# Designing a minibinder against RNA polymerase sigma-70

Target, the RNA polymerase subunit sigma-70 from Eubacteriales (possibly a single domain): MKDRKLIERARNGDKDALDEIVIRYYDDIYRFCLYMTGEEQDSYDISQEVFLRFFSYMNSYRHRNLKGYLLIIARNLCRDYLRRRSRENETGFPDGLAEKKDPIGSVELELLMNRLLGQLPCEQREVIILRIREEFKFKEIAGITGDSLSTVKSRYRLGIARMRSLLESEKGDDSL

Starting binder, 65 residues: MSDIIERWDDDFDDDPALRRAQRAAIEFVEAIEKEFPGASDEELREYLRQNSPLFLLYILKNPKK

Co-folded model of the target and the binder:
């Protein structure tokens, strides 16, 4: 209900309602884009585009879950970005996030998560983020990605298995 | 039962690896609920969001051999 009233006010030209929508959902959108792309500046640019596109669609918006709808837009923009990056022969997930100056404590865990996610195909990566950070059920994720429920479950399973394998190799448990 | 744990009551098929990940997620959430028994579902969700790396690592813990 609170989101519905914000959207109605925004449709009527209330700029404070537009700002409230951005403030409320910016972190979810930016963090999704950052985990998808690994590039801070590009994630900022994509996040801005998400809200601009939502505002241009706002008169026809009928979706029940505003966060989920914003993530549909974000997911599509991130996939377009990643396809373009791949065609331009840019190599893999950048290591730039691992180069942050403060790798201790919570920052170290964040860098590890970014590195693990960066090793996944983007279709697996998005499912992991949506399941674990945004807490969507598999059926809801299927609605966001446009894939079947069985495909979403398979991508989650494969993503978990791959990250477990990567974590074990990094742990350096070489049986000393 | 909290709404957070209900979101992990999902259809995981008969895949042992998925079931292990599901159980690990539920265990982590139950431990957080026990630590903060007065917290609302919204407060617990925010905690999980801010601690996503730790939550993911807990889910990823591998069985030995």
């Amino acid at each position: 209900m609170k989101d519905r009233k914000l959207i109605e006010r925004a449709r009527n030209g209330d700029k404070d309602a537009l700002d409230e929508i951005v403030i409320r959902y910016y972190d979810d959108i930016y963090r999704f884009c950052l985990y998808m792309t690994g590039e801070e500046q590009d994630s900022y640019d994509i996040s801005q585009e998400v809200f601009l596109r939502f505002f241009s669609y706002m008169n026809s918006y009928r979706h029940r879950n505003l966060k989920g709808y914003l993530l549909i837009i974000a997911r599509n923009l991130c996939r377009d970005y990643l396809r373009r990056r791949s065609r331009e022969n840019e190599t893999g997930f950048p290591d730039g996030l691992a180069e942050k100056k403060d790798p201790i404590g919570s920052v170290e865990l964040e860098l590890l998560m970014n590195r693990l996610l960066g090793q996944l195909p983007c279709e697996q990566r998005e499912v992991i983020i949506l399941r674990i950070r945004e807490e969507f059920k598999f059926k809801e994720i299927a609605g966001i990605t446009g894939d079947s429920l069985s495909t979403v479950k398979s991508r989650y399973r494969l993503g978990i298995a791959r990250m477990r394998s990567l974590l074990e190799s990094e742990k350096g448990d070489d049986s000393l | 039962m909290s709404d957070i744990i209900e979101r992990w009551d999902d259809d995981f098929d008969d895949d042992p690896a998925l079931r292990r990940a599901q159980r690990a997620a539920i265990e982590f959430v139950e431990a957080i609920e026990k630590e903060f028994p007065g917290a609302s579902d919204e407060e617990l969700r925010e905690y999980l969001r801010q601690n996503s790396p730790l939550f993911l690592l807990y889910i990823l813990k591998n069985p030995k051999k």

The site was mostly helical. It combined a hydrophobic surface, including the target's Leu109, Met113, Ile132, Ile160 and Met163, with charged residues such as Arg131, Glu135, Lys137, Lys153 and Arg157. Binding was never measured: every structure and outcome here is a computed prediction. Each trial was built on and compared with the current lead, initially the starting binder, and all changed positions are the binder's.

## The first helix and adjoining loop

In trial 1, tyrosine in place of Trp8 probably left the binder holding the target far less tightly, according to the prediction. The tryptophan, in the first helix, had lain against the target's Arg131 and Ile132, whereas the variant had no dependable bound arrangement. A smaller ring bearing a polar hydroxyl may have suited that surface poorly.

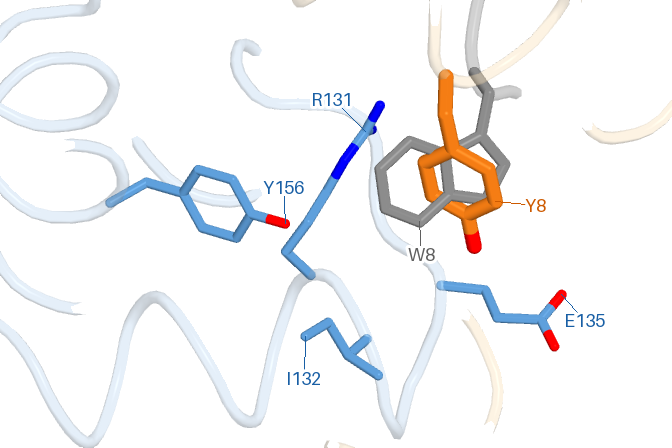
Tyrosine in place of Trp8 near the target's Arg131, Ile132 and Glu135, with the old side chain gray, the new one orange and target residues blue. The close-ups each come from a single predicted structure, whose polar contacts are dashed; the description keeps to bonds found in a majority of the models.

In trial 2, with aspartate in place of Glu6, the binder's predicted hold was much weaker, and its position became uncertain. The glutamate had only grazed the target's Lys137. Aspartate keeps the charge but is shorter and less favorable in a helix; the contacts alone did not explain so large a loss.

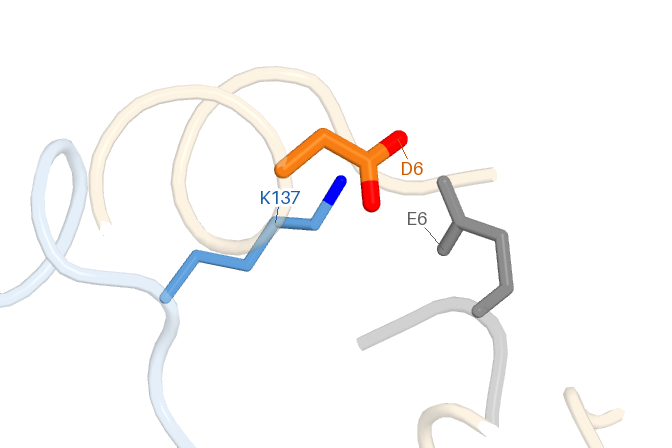
Aspartate in place of Glu6 near the target's Lys137, overlaid on the earlier pose.

After trial 3 put leucine in place of Phe12, the binder was expected to bind far more loosely. The loop phenylalanine had rested on the target's Phe138, and no reliable complex emerged with leucine. That ring contact may have helped seat the loop in this particular design.

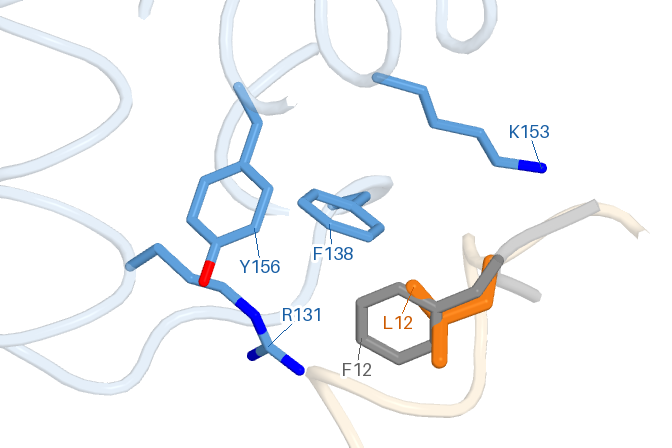
Leucine in place of Phe12 near the target's Phe138 and Lys153, overlaid on the earlier pose.

## Contacts across the three helices

Once trial 4 had introduced phenylalanine in place of Trp8, isoleucine in place of Ala21 and aspartate in place of Leu54, predicted affinity was higher. Phe8 stayed against the target's Arg131, made a backbone hydrogen bond with it and exchanged Ile132 for Glu135 as a neighbor. In the second helix, Ile21 packed against the target's Tyr156 and Ile160, where alanine had hardly reached the surface. In the third, Asp54 met the target's Leu109, whereas leucine had lacked a steady partner. Fuller hydrophobic packing was a plausible benefit, but no single change could be credited. All three entered the current lead.

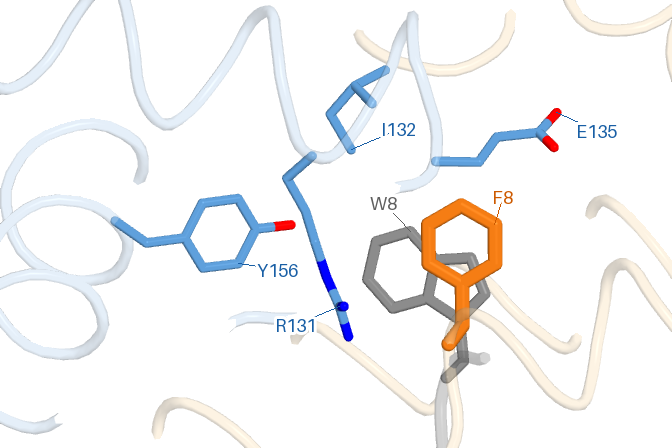
Phenylalanine in place of Trp8 near the target's Arg131, Ile132 and Glu135.

In trial 5, methionine in place of Phe8, with arginine in place of both Leu56 and Leu60, left the modelled binder attached far less tightly and without a credible placement. Both leucines had nestled against the target's Met113 and Met163, with Leu56 also reaching Ile128 and Ile132, and Leu60 reaching Ile160 and Leu167. Burying charges there was probably costly, although losing the ring at position 8 may also have mattered.

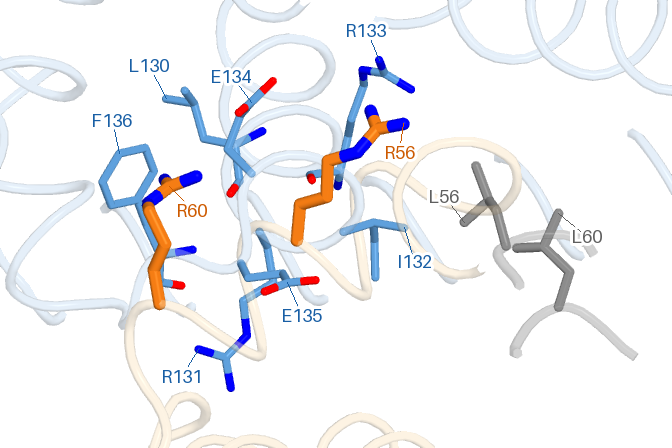
Arginine in place of Leu56 and Leu60, overlaid on the earlier pose, with target residues Leu130 to Phe136 drawn.

## The third helix and its neighbors

In trial 6, with aspartate in place of Leu48, the computed hold on the target was much weaker, and no convincing complex formed. The leucine had only brushed the target's Glu135. Aspartate may have repelled that glutamate or unsettled the binder's own fold.

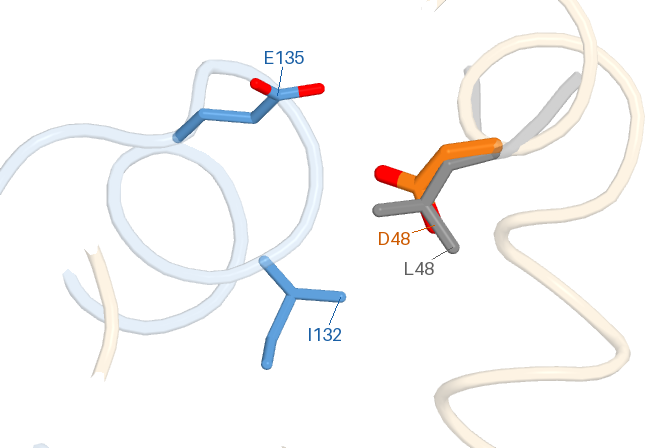
Aspartate in place of Leu48 near the target's Ile132 and Glu135.

After trial 7 placed methionine in place of Pro53, the binder was predicted to bind tighter. Methionine kept proline's contacts with the target's Leu109, Glu110 and Met113 and extended to Tyr35. The longer nonpolar side chain probably covered this patch better, and removing proline may have steadied the helix. Met53 joined the current lead.

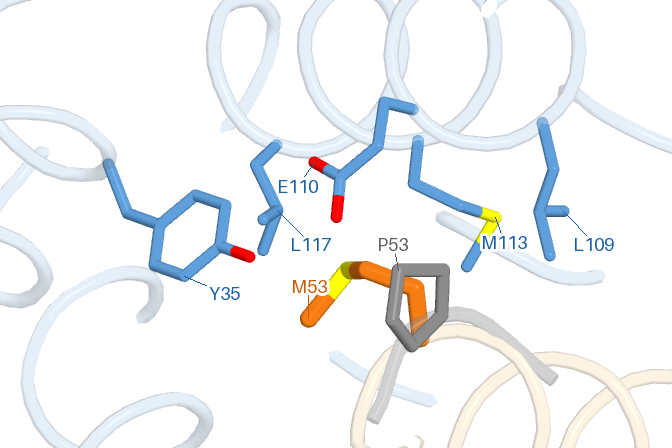
Methionine in place of Pro53 near the target's Tyr35, Leu109, Glu110 and Met113.

Once leucine stood in place of Arg45, in trial 8, expected affinity was essentially unchanged. The arginine had formed a salt bridge with the target's Glu135 but also lay near its like-charged Lys67. Leucine simply leaned on Glu135, while the binder's Ser52 gained contact with the target's Ile132. Losses and gains may have balanced, and Arg45 was retained.

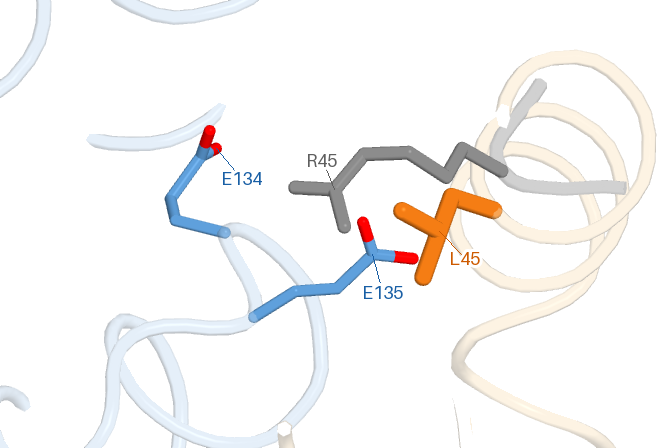
Leucine in place of Arg45 near the target's Glu134 and Glu135.

In trial 9, valine in place of Ile21 left predicted binding about as tight as before. Valine no longer reached the target's Arg157 but preserved the packing on Tyr156 and Ile160, suggesting that either branched hydrophobic residue sufficed. The current lead kept isoleucine.

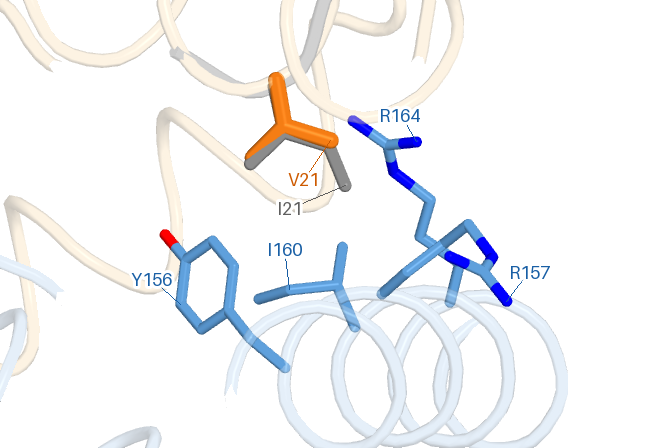
Valine in place of Ile21 near the target's Tyr156, Arg157 and Ile160.

In trial 10, with histidine in place of Leu48, tyrosine in place of Phe55 and valine in place of Leu57, the modelled hold was far weaker. His48 gained a hydrogen bond to the target's Glu135, and Val57 touched its Leu112 and Met113 instead of Leu109. Tyr55, however, lost phenylalanine's packing on the target's Ile132, and the binder's Ala17 and Leu18 also shed contacts. A hydroxyl beside a nonpolar patch was one possible cause, but the changes were not separated.

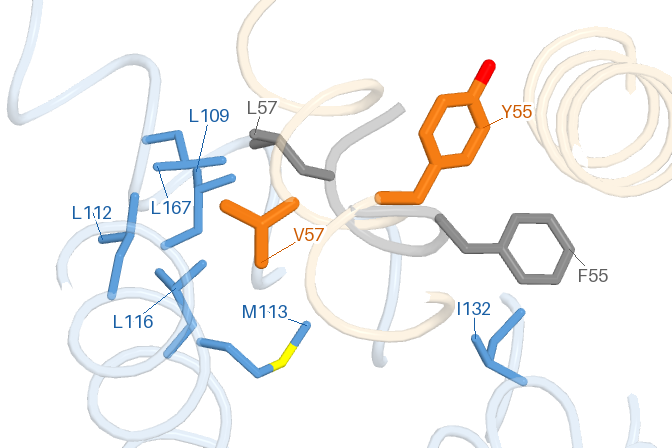
Tyrosine in place of Phe55 and valine in place of Leu57 near the target's Leu109, Leu112, Met113 and Ile132.

## The loop and the third helix

After trial 11 set valine in place of Phe12, the binder was expected to bind tighter, and this variant became the current lead. By then Phe12 no longer rested on the target's Phe138 and only skimmed its Lys153. Valine made just a glancing contact with Phe138, which the binder's Leu18 ceased to touch, so the contacts did not explain the gain. The contrast with leucine in trial 3 may have reflected valine's shape or the intervening changes.

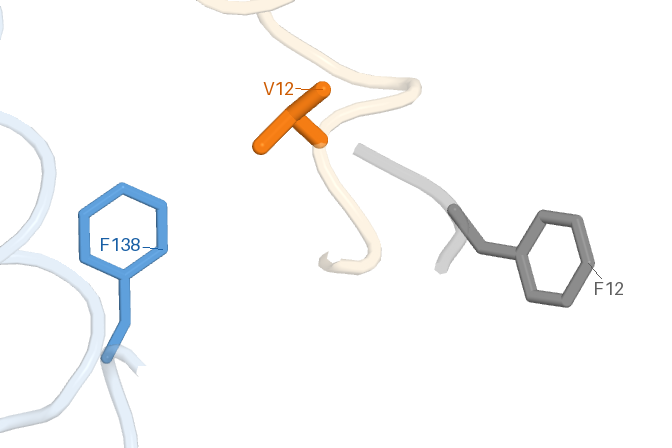
Valine in place of Phe12 near the target's Phe138, with the old binder overlaid on the new pose.

Once trial 12 had put histidine in place of Asp11, tyrosine in place of Asp15 and methionine in place of Leu57, computed affinity was far lower, with no trustworthy binding mode. Asp11 had made a backbone hydrogen bond with the target's Lys153, Asp15 a salt bridge with Arg157, and Leu57 nonpolar contacts with Leu109 and Met113. Removing two acids opposite basic target residues was a likely but unisolated cause.

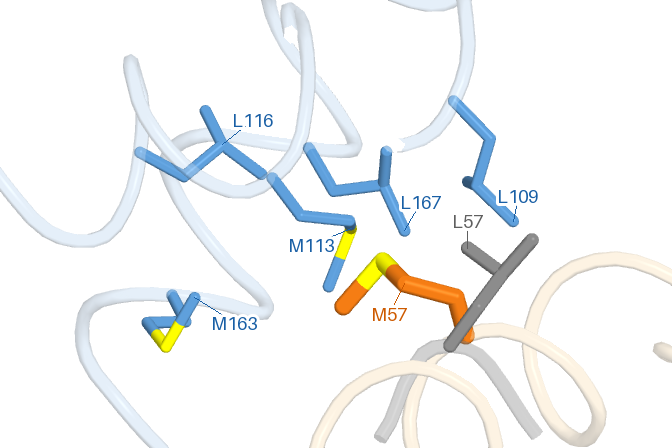
Methionine in place of Leu57 near the target's Leu109 and Met113, overlaid on the earlier pose.

In trial 13, glutamate in place of Asp11, with glutamine in place of both Asp54 and Leu57, left the predicted grip much as it was. Glu11 kept the negative charge and the backbone hydrogen bond with the target's Lys153. Both glutamines touched the target's Leu109, and Gln57 also its Met113, as their predecessors had. These positions apparently accepted polar side chains, but the changes were not adopted.

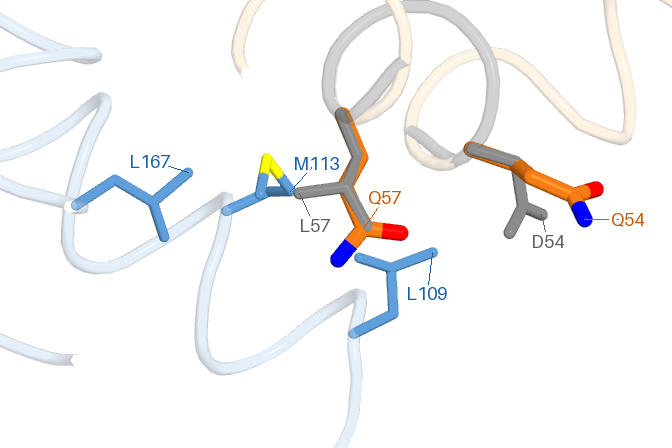
Glutamine in place of Asp54 and Leu57 near the target's Leu109, Met113 and Leu167.

In trial 14, with proline in place of Leu56, the expected hold was much weaker, and the binder could not be placed reliably. Leucine had filled the space among the target's Met113, Ile128, Ile132 and Met163. Proline probably both vacated that space and distorted the helix.

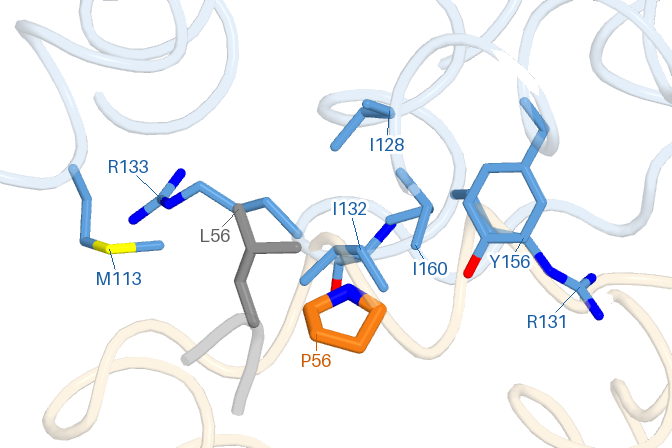
Proline in place of Leu56 near the target's Met113, Ile128 and Ile132, overlaid on the earlier pose.

After trial 15 put leucine in place of Met53, the binder was predicted to bind about as before. Leucine met the same target residues, Tyr35, Leu109, Glu110 and Met113, suggesting that nonpolar bulk mattered more than sulfur. Elsewhere, the binder's Glu6 gained a salt bridge to the target's Lys137, and Asp54 lost touch with its Leu109. Methionine stayed.

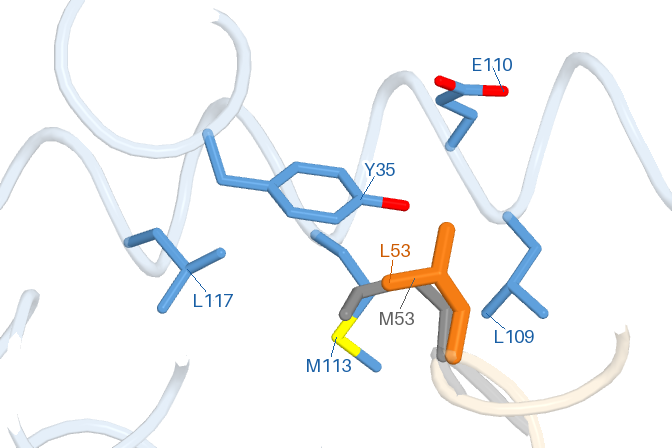
Leucine in place of Met53 near the target's Tyr35, Leu109, Glu110 and Met113.

## The whole interface

The best design came from trial 11 and carried Phe8, Val12, Ile21, Met53 and Asp54. It was predicted to bind far better than the starting binder, through a confidently modelled interface.

Final sequence: MSDIIERFDDDVDDDPALRRIQRAAIEFVEAIEKEFPGASDEELREYLRQNSMDFLLYILKNPKK

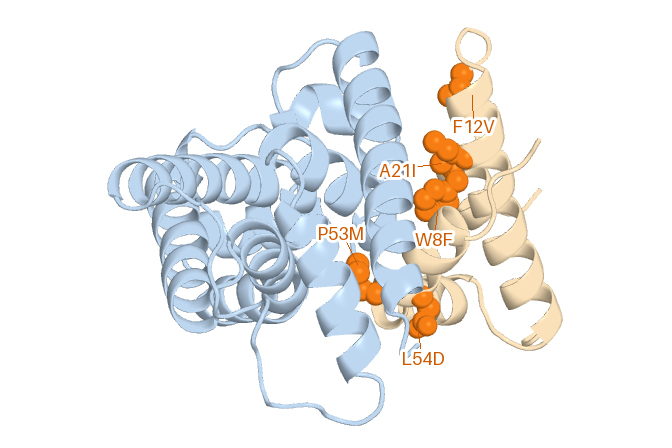
The final complex, with the target pale blue, the binder pale orange and side chains that differ from the start as orange spheres.

The predictions favored an intact third helix laying nonpolar residues on the target's hydrophobic surface: Leu56 and Leu60 against Met113 and Met163, Phe55 against Ile132, and methionine or leucine at 53 reaching Tyr35. Isoleucine or valine at binder position 21 suited the target's Tyr156 and Ile160, and a ring without a hydroxyl at 8 suited its Arg131. The loop appeared best kept acidic at 10, 11 and 15, facing the target's Arg131, Lys137, Lys153 and Arg157, with valine at 12 in the final context. Binder positions 45, 54 and 57 tolerated some variation.

The predictions argued against proline at 56, tyrosine at 8 and aspartate at 6 or 48. Less certainly, since these came in combined changes, they disfavored arginine at 56 and 60, tyrosine at 55 and removal of the loop's acids.